# Reading an antibody interface on an Arundinibacter roseus protein

Our target was the DUF3850 domain-containing protein from Arundinibacter roseus.

Its sequence: MNEYAITSTPIRYENLIQGNLKFLIIEQVFFDEKVCIGDRLMIKERCAIKGEFTGRSAEFMITSVEKSFTMKGLHEAFLGLSITKISEKLNGSI

The starting antibody Fv, numbered sequentially along each chain: VH: QVQLVESGGGVVQPGRSLRLSCAASGFDFSYAGLHWVRQAPGKGLEWVAVIMITEDQNSYIESVKGRFTISRDNSKNTLYLQMNSLRVEDTAVYYCALLRVKGDKIFWNWGQGTLVTVSS VL: DVVMTQSPLSLAVTLGQPASISCRSTQSLVSSKGKIYVNWFQQRPGQSPRRLIYKYSNRDSGVPDRFSGSESGTDFTLKISRVEAEDVGLYYCMQANQPLRTFGQGTKVEIK

Backbone model:
């Protein structure tokens, strides 16, 4: 099981932690390794203007990986990820 | 077939600015994430900045934040690094680097580098 | 920030003898129980870097079998089973678990 990290804008971050958004599109080259089902993804919230981390982050598990040959309309540079929230982190409860 | 050619390096005094360019060909530039990596004389490699397609914001190492800006112009197939408030410790060979997917394989390509010397 | 620390920083090896380079991650990328992985790069004198090993043990295309990689927890190792003259250069470990990568300091390999 590999662990990865990406960033998110505050609006997208809020939708992710509330469960309104359970799907991401990322580039295959975000990491040097292929992401697999069961891998962990830390999503860190960044201020949209200054690019500073807000201190909020959340851990997700990857539950599916879709590629251009399994999802028509997806360009070959990208992956479609289904994700499920594992935990949240901040100067408060997990 | 993939080519990355850096330019814009030179000798400048501390506090001045330079803009580096990386001319790219042989791949679909609009769908590529691109990187700047540097190597100070006698030192190792340091990953400086990255610009990705699906991220809203670019990422930088802490020592260059607020001074360097990575950008791209898809109409010219060109990657840029705007370097402001240059310091002696920014002296390095600067490489642009590309990761791309072809089929199920990830390929790495590097330019030949352009030298930036910051000295008084 | 993930810090990658290499050892040794310089290595002089007799032709035909083995060489071993270590790399250690000093911070977790994620606070979960997931694993950090590394890639290994070679930079020959006067050349741009090239990848040798991805995901700690997989050889990249065209890389000779004398190169191998392994991992144990947060410690990663590149081995050259029999050093050849063309193996002179700098070697780096790199973490790539996030878009902004991090290199180790590099290890200079020389023939003595």
């Amino acid at each position: 099981m590999n662990e990865y990290a990406i960033t998110s804008t505050p609006i997208r971050y809020e939708n992710l932690i509330q469960g309104n958004l359970k799907f991401l599109i990322i580039e295959q080259v975000f990491f040097d390794e292929k992401v697999c089902i069961g891998d962990r993804l830390m999503i860190k919230e960044r201020c949209a203007i200054k690019g500073e981390f807000t201190g909020r982050s959340a851990e997700f598990m990857i539950t599916s990986v879709e590629k251009s040959f399994t999802m028509k309309g997806l360009h070959e540079a990208f992956l479609g990820l289904s994700i499920t929230k594992i935990s949240e982190k901040l100067n408060g409860s997990i | 077939q993939v080519q990355l050619v850096e330019s814009g390096g030179g000798v400048v005094q501390p506090g001045r600015s330079l803009r580096l360019s990386c001319a790219a060909s042989g791949f679909d530039f609009s769908y590529a994430g691109l990187h700047w990596v540097r190597q100070a004389p006698g030192k190792g490699l340091e990953w400086v900045a990255v610009i990705m397609i699906t991220e809203d914001q670019n990422s930088y190492i802490e020592s260059v934040k607020g001074r360097f800006t990575i950008s791209r112009d898809n109409s010219k197939n060109t990657l840029y690094l705007q370097m402001n408030s240059l310091r002696v410790e920014d002296t390095a060979v600067y490489y642009c680097a590309l990761l791309r997917v072809k089929g199920d394989k990830i390929f790495w390509n590097w330019g030949q580098g352009t030298l930036v010397t910051v000295s008084s | 920030d993930v810090v990658m620390t290499q050892s040794p920083l310089s290595l002089a090896v007799t032709l035909g003898q083995p060489a071993s380079i270590s790399c250690r991650s000093t911070q977790s990328l994620v606070s979960s129980k997931g694993k950090i992985y590394v890639n290994w790069f070679q930079q020959r004198p006067g050349q741009s870097p090239r990848r040798l090993i991805y995901k700690y043990s997989n050889r990249d295309s065209g890389v000779p079998d004398r190169f191998s990689g392994s991992e144990s927890g947060t410690d990663f190792t590149l081995k050259i089973s029999r050093v050849e003259a063309e193996d002179v250069g700098l070697y780096y470990c790199m973490q790539a678990n996030q878009p902004l990568r991090t290199f180790g300091q590099g290890t200079k390999v020389e023939i003595k």

All the structures and binding outcomes here were predicted by a computer model, and none was measured at the bench.

## Heavy-chain T54Y

Let's begin with heavy-chain T54Y, which was predicted to destabilize the complex relative to the starting design, our incumbent.

The threonine, in CDR-H2, rested against target I26 and F78 and hydrogen-bonded to target E27 through both its backbone and its side chain. Tyrosine kept the backbone bond and the contact with target F78, but gave up the rest. Both residues carry a hydroxyl, but threonine holds it close to the backbone, and tyrosine probably put it too far out for that glutamate. The threonine stayed.

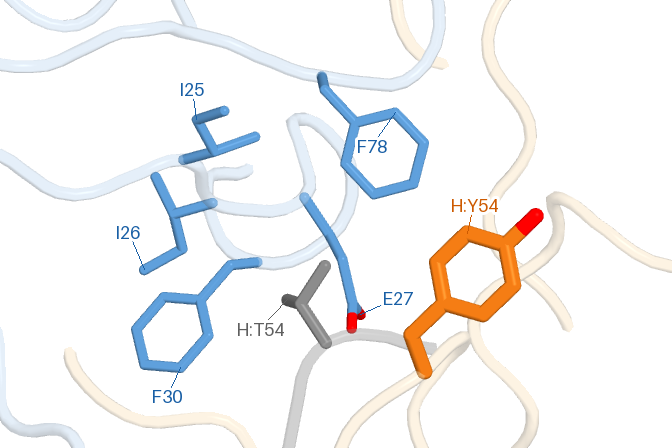
Heavy-chain T54Y, with the old side chain in gray, the new one in orange, and target residues including I26, E27 and F78 in blue. Throughout, dashed lines are the polar contacts of just the one model drawn; the text follows the consensus of the predictions, so the two can differ.

## Heavy-chain G33H and light-chain Y37R

This variant paired heavy-chain G33H with light-chain Y37R, and the prediction was a strongly destabilized complex.

In CDR-H1, the glycine had only grazed target E27, whereas histidine hydrogen-bonded to it and leaned on target V29 and F30. That might sound like progress, but in CDR-L1 the tyrosine had lain against target N2, Y4 and E33, and arginine hardly engaged them. The antibody also shifted on the target, and heavy-chain T54 lost its side-chain bond to target E27. Crowding by the histidine or a poor fit of the arginine could have been responsible, and neither change was kept.

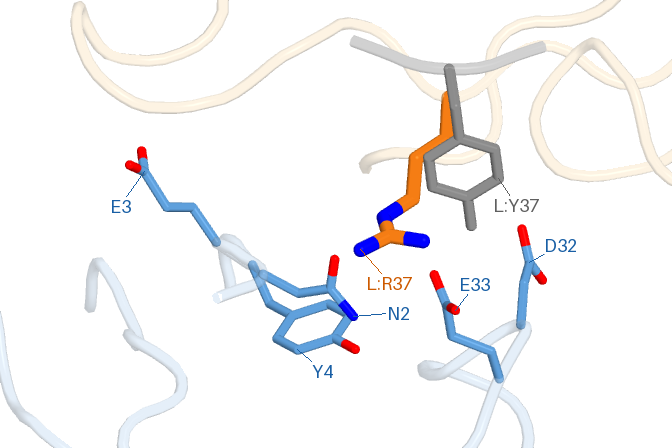
Light-chain Y37R near target N2, Y4 and E33, with the incumbent superimposed on the variant's pose.

## Heavy-chain E55H

With heavy-chain E55H, the predicted stability of the complex was essentially unchanged.

This CDR-H2 glutamate had touched target F30, while histidine merely brushed target I6, T7 and E27. Elsewhere, heavy-chain T54 settled against target E27, and heavy-chain I106 against target E33. Either those gains compensated, or the glutamate had contributed little to begin with. The incumbent remained.

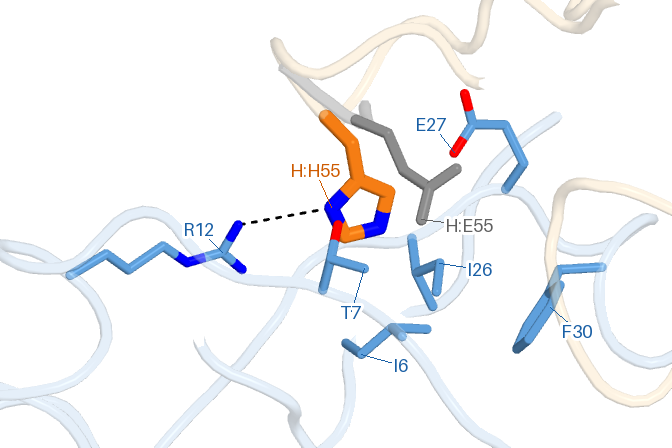
Heavy-chain E55H among target I6, T7, E27 and F30.

## Heavy-chain Y31F and light-chain S28T

Together, heavy-chain Y31F and light-chain S28T were predicted to leave the complex about as stable as before.

Phenylalanine in CDR-H1 sat against target H75 and F78 just as tyrosine had, which suggested that the ring did the work and the hydroxyl was dispensable. Nearby, heavy-chain D28 picked up a hydrogen bond to target H75. In CDR-L1, neither serine nor threonine made lasting contact with the target. The pair was not carried forward.

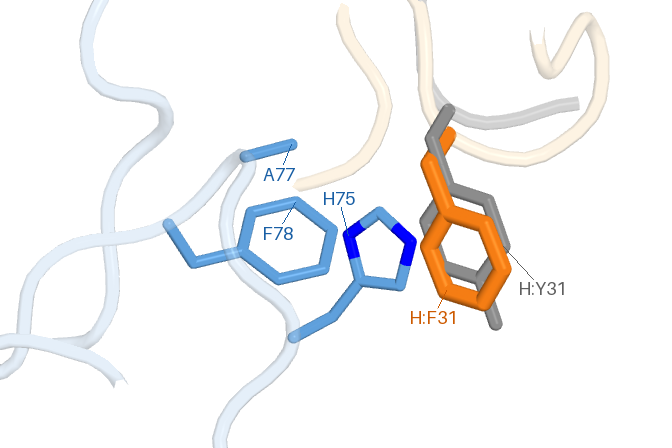
Heavy-chain Y31F beside target H75, A77 and F78.

## Heavy-chain Y31R

At the same CDR-H1 position, heavy-chain Y31R was predicted to destabilize the complex severely.

The antibody could no longer be placed reliably on the target, so we had no arginine contacts to interpret. We did know what had been removed: a flat ring lying against target H75 and F78. A flexible, positively charged side chain was plausibly a poor partner for those rings, which would fit the tolerance of phenylalanine. Tyrosine was retained.

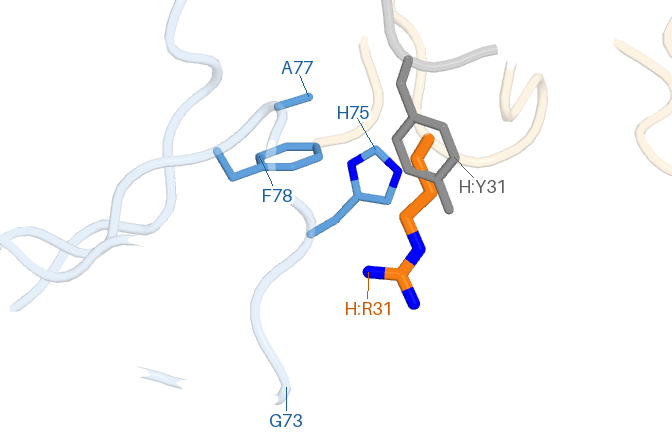
Heavy-chain Y31R with target G73, H75, A77 and F78.

## Light-chain R101I

Now to CDR-L3, where light-chain R101I brought a large predicted destabilization.

Consider what the arginine had been doing. It donated hydrogen bonds to the backbone of target V29 and F30 and formed a salt bridge with target D32. A guanidinium group suits such a cluster of oxygens, offering both positive charge and donors pointing in several directions. Isoleucine's side chain offers neither, which probably explained why no dependable binding arrangement emerged. The change was dropped.

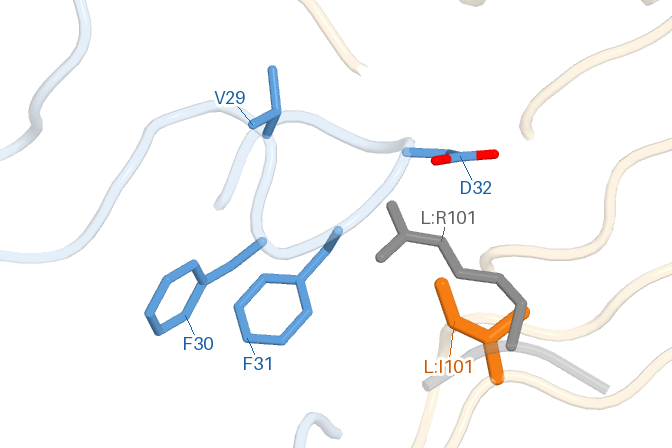
Light-chain R101I, superimposed on the incumbent's pose, beside target V29, F30, F31 and D32.

## Light-chain Y37H and N39K

Light-chain Y37H and N39K, both in CDR-L1, were jointly predicted to destabilize the complex.

Histidine stayed against target N2 and E33 and hydrogen-bonded to the former, but let go of target Y4. Lysine traded the asparagine's hydrogen bond to target D32 for a salt bridge with target E33. Although heavy-chain W108 gained a bond to target D32, light-chain R101 lost its salt bridge there, as did heavy-chain D56 with target R12. The new charge pair may have come at the expense of better ones, though we could not assign that to either change alone. The incumbent held.

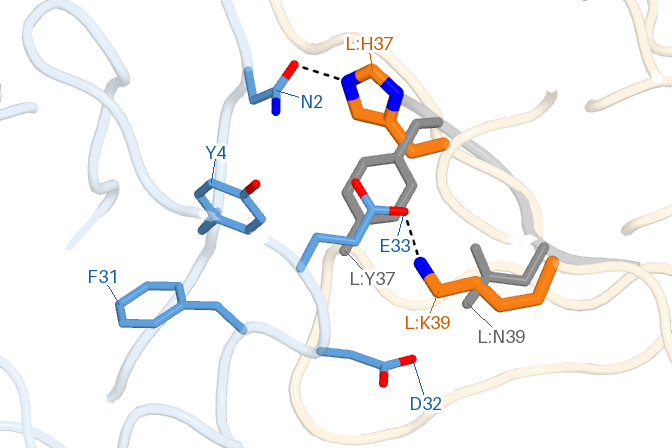
Light-chain Y37H and N39K facing target N2, Y4, D32 and E33.

## Heavy-chain Y31S and light-chain L29V

The next variant combined heavy-chain Y31S with light-chain L29V, and its modelled complex was greatly destabilized.

Both changes shortened a side chain. Serine lost target F78 and scarcely reached target H75 and A77. In CDR-L1, leucine had covered target E3, Y4 and A5, on the strand near the N-terminus, while valine found no consistent contact. Some CDR-H2 contacts also disappeared, including the salt bridge from heavy-chain D56 to target R12. Lost packing on both chains was the likely cause, in unknown proportions, and both changes were discarded.

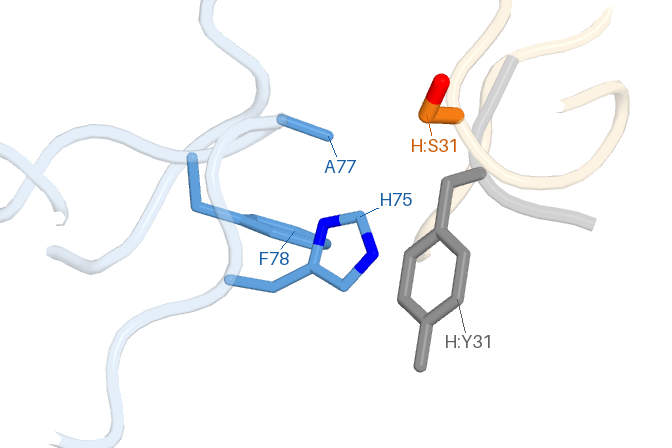
Heavy-chain Y31S alongside target H75, A77 and F78.

## Heavy-chain Q57D and light-chain K33Y

For heavy-chain Q57D with light-chain K33Y, the model predicted a sharp destabilization.

The CDR-H2 glutamine had lain along target R46 and A48 and hydrogen-bonded to the backbone of target C47. The CDR-L1 lysine had only skimmed target M1. You might expect aspartate to welcome a nearby arginine, but it is shorter than glutamine and lacks the amide's donor. That was only a possible explanation, since the variant gave no trustworthy structure and the new tyrosine might also have interfered. Neither change survived.

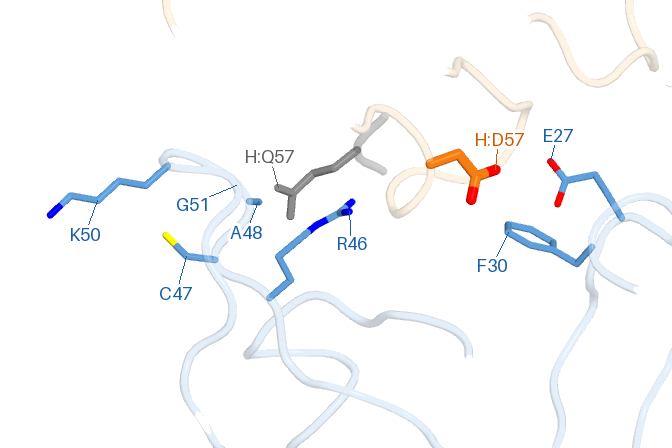
Heavy-chain Q57D with target residues including R46, C47 and A48.

## Heavy-chain T54Y and light-chain R101V

Heavy-chain T54Y returned, now with light-chain R101V, and the pair was predicted to destabilize the complex drastically.

The antibody's placement was too uncertain to read new contacts. Gone were the threonine hydroxyl that had bonded to target E27 and the arginine that had held target V29, F30 and D32. The tyrosine had been less damaging alone, so the valine presumably added a substantial penalty. The variant was set aside.

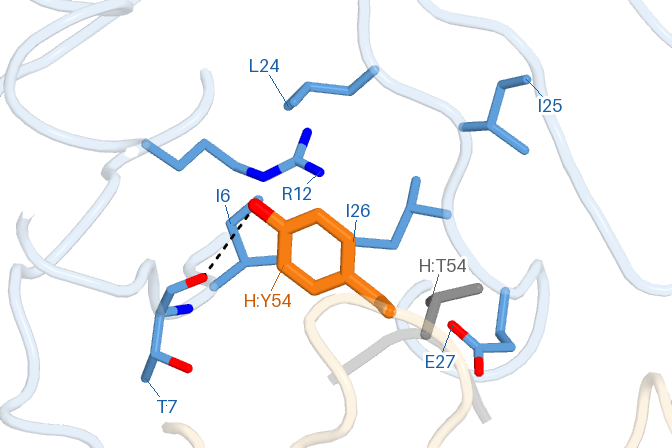
Heavy-chain T54Y with target residues including I25, I26 and E27.

## Light-chain R101V

On its own, light-chain R101V was enough to destabilize the predicted complex profoundly.

Again, no well-defined binding mode appeared. Valine, like isoleucine, is branched and nonpolar, with nothing to offer the charge of target D32 or the backbone oxygens of target V29 and F30. With both replacements now tested in isolation, the arginine looked like an anchor of the interface, and it stayed.

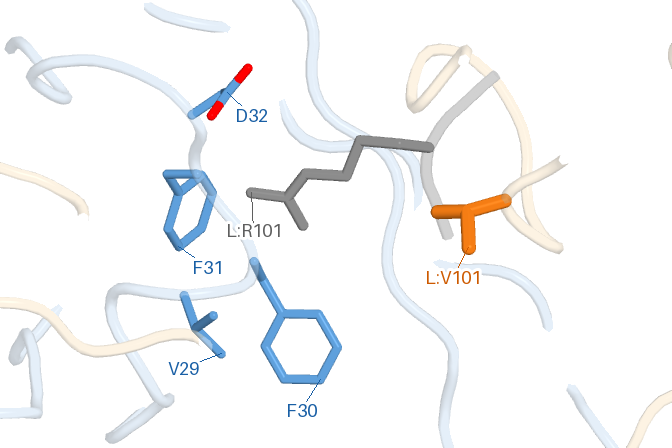
Light-chain R101V with target V29, F30, F31 and D32.

## Heavy-chain S59E and light-chain P99F

When heavy-chain S59E arrived with light-chain P99F, the complex was predicted to be destabilized.

Locally, things looked reasonable. In CDR-H2, glutamate turned the serine's hydrogen bond with target R46 into a salt bridge. In CDR-L3, phenylalanine touched target F30, as proline had. But heavy-chain E55 parted from target F30, and heavy-chain D56 from target T9 and R12. Those losses may have mattered, though the contacts did not clearly explain the result or single out either change. The starting design was still the incumbent.

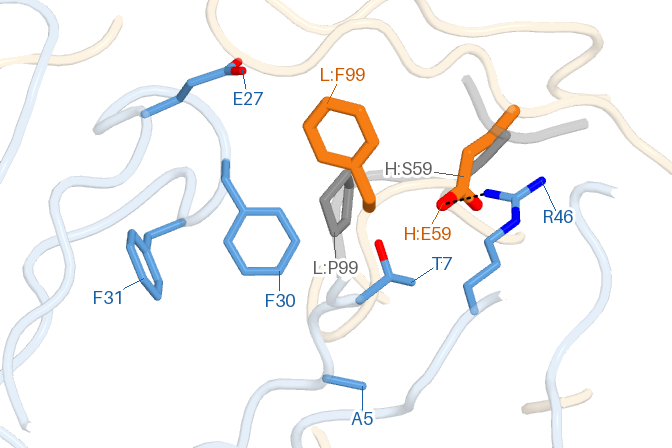
Light-chain P99F and heavy-chain S59E, with target residues including F30 and R46.

## Light-chain Y37S

Back in CDR-L1, light-chain Y37S was predicted to stabilize the complex, and it became the new incumbent.

Tyrosine had spread across target N2, Y4 and E33, whereas serine made a hydrogen bond to target E33. Other contacts rearranged: heavy-chain I53 met target V29 and the backbone of heavy-chain D56 bonded to target R46, while some CDR-H2 packing on target E27, F30 and F78 fell away.

Perhaps a short hydroxyl suited this acidic spot better than a bulky ring did. Arginine and histidine, both much larger than serine, had fared poorly here, although each had come with a second change.

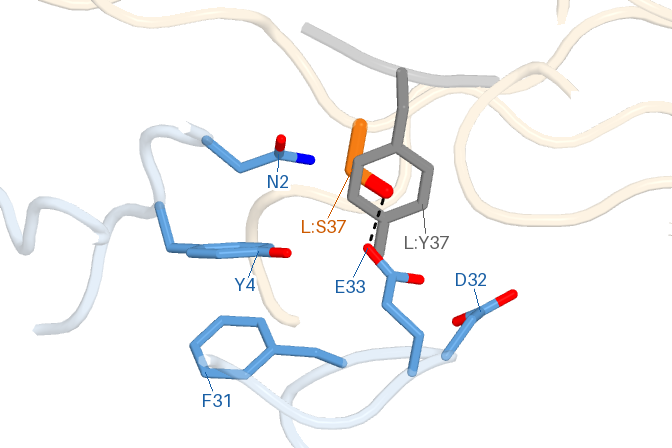
Light-chain Y37S next to target N2, Y4, D32 and E33.

## Heavy-chain W108Y and light-chain A96G

On that serine-bearing incumbent, heavy-chain W108Y and light-chain A96G further stabilized the modelled complex, and both were carried forward.

These changes converged on target D32. In CDR-H3, tryptophan had both pressed against it and hydrogen-bonded to it, and tyrosine kept just the bond. In CDR-L3, alanine's packing on that aspartate gave way to a backbone-to-backbone hydrogen bond from glycine. Further off, heavy-chain T54 gained contact with target I25, I26 and E27, while heavy-chain M52 and I53 released target V29. Less bulk and a more flexible backbone may have given the aspartate a better fit, but the credit belonged to the pair.

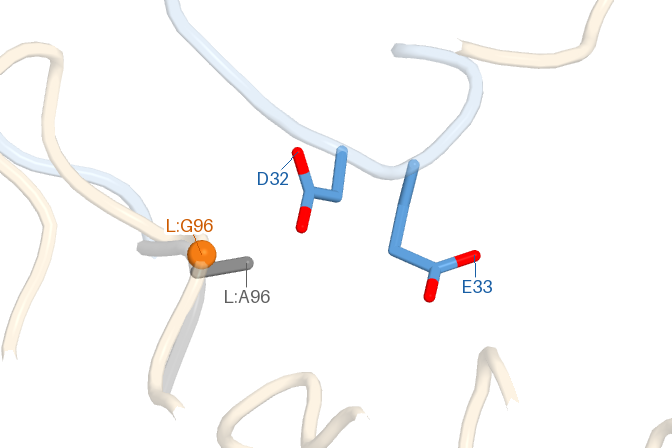
Light-chain A96G beside target D32 and E33.

## Heavy-chain V101R

Heavy-chain V101R, in CDR-H3, was predicted neither to stabilize nor to destabilize the complex appreciably.

Valine had nestled against target Q28 and V29. Arginine still touched target Q28 and hydrogen-bonded to the backbone of target Q28, F31, D32 and E33. Meanwhile, heavy-chain D104 lost its salt bridge with target K67. That loss, plus the cost of immobilizing an arginine and stripping away its water, may have offset the new bonds. The incumbent kept its valine.

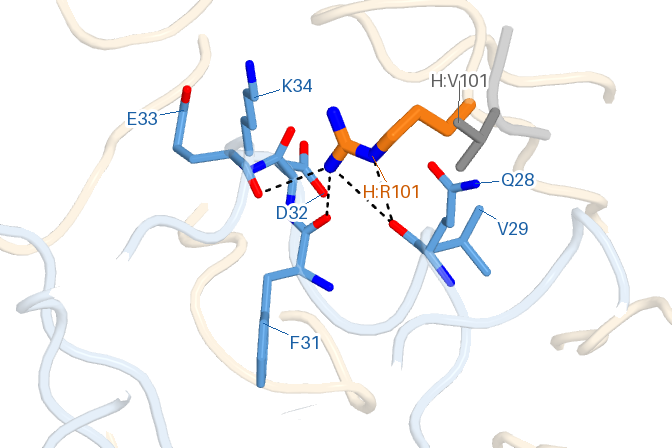
Heavy-chain V101R with target Q28, V29, F31, D32 and E33.

## Light-chain Y37S and A96G with heavy-chain W108Y

The best design overall carried light-chain Y37S, light-chain A96G and heavy-chain W108Y. It was predicted to form a far more stable complex than the starting antibody, with a confidently modelled interface.

Its sequence: VH: QVQLVESGGGVVQPGRSLRLSCAASGFDFSYAGLHWVRQAPGKGLEWVAVIMITEDQNSYIESVKGRFTISRDNSKNTLYLQMNSLRVEDTAVYYCALLRVKGDKIFYNWGQGTLVTVSS VL: DVVMTQSPLSLAVTLGQPASISCRSTQSLVSSKGKISVNWFQQRPGQSPRRLIYKYSNRDSGVPDRFSGSESGTDFTLKISRVEAEDVGLYYCMQGNQPLRTFGQGTKVEIK

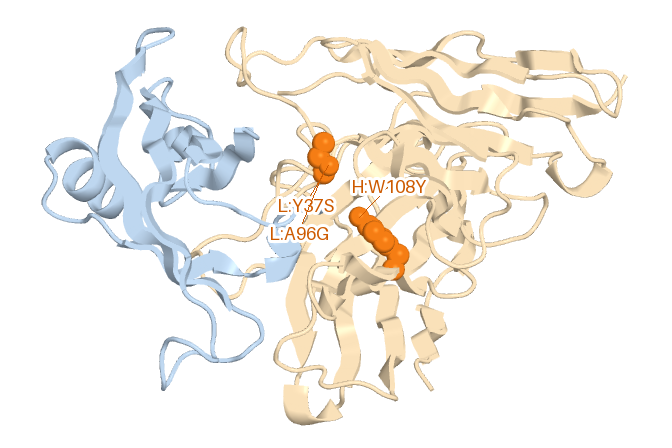
The whole final complex, with the target in pale blue, the antibody in pale orange, and the side chains that differ from the start as orange spheres.

So what did this target want from a binder? Above all, the predictions favored a polar fit around target V29 through E33. Light-chain R101 supplied positive charge and hydrogen-bond donors, light-chain N39 bonded to target D32, and a small serine at light-chain position 37 bonded to target E33. Glycine at light-chain position 96 and tyrosine at heavy-chain position 108 were favored as a pair around target D32.

Elsewhere, the predictions favored an aromatic ring at heavy-chain position 31, against target H75 and F78, and a compact hydroxyl-bearing residue at heavy-chain position 54, for target E27. Light-chain L29 on the target's N-terminal strand and heavy-chain Q57 beside target R46 also seemed worth keeping, though that evidence came only from paired changes.

The things to avoid, by these predictions, were a branched nonpolar residue in place of light-chain R101, loss of the ring at heavy-chain position 31, and a bulky ring at heavy-chain position 54. Extra salt bridges and hydrogen bonds did not guarantee a gain in predicted stability. The variants that did gain had trimmed side chains around target D32 and E33 while keeping or adding hydrogen bonds to them.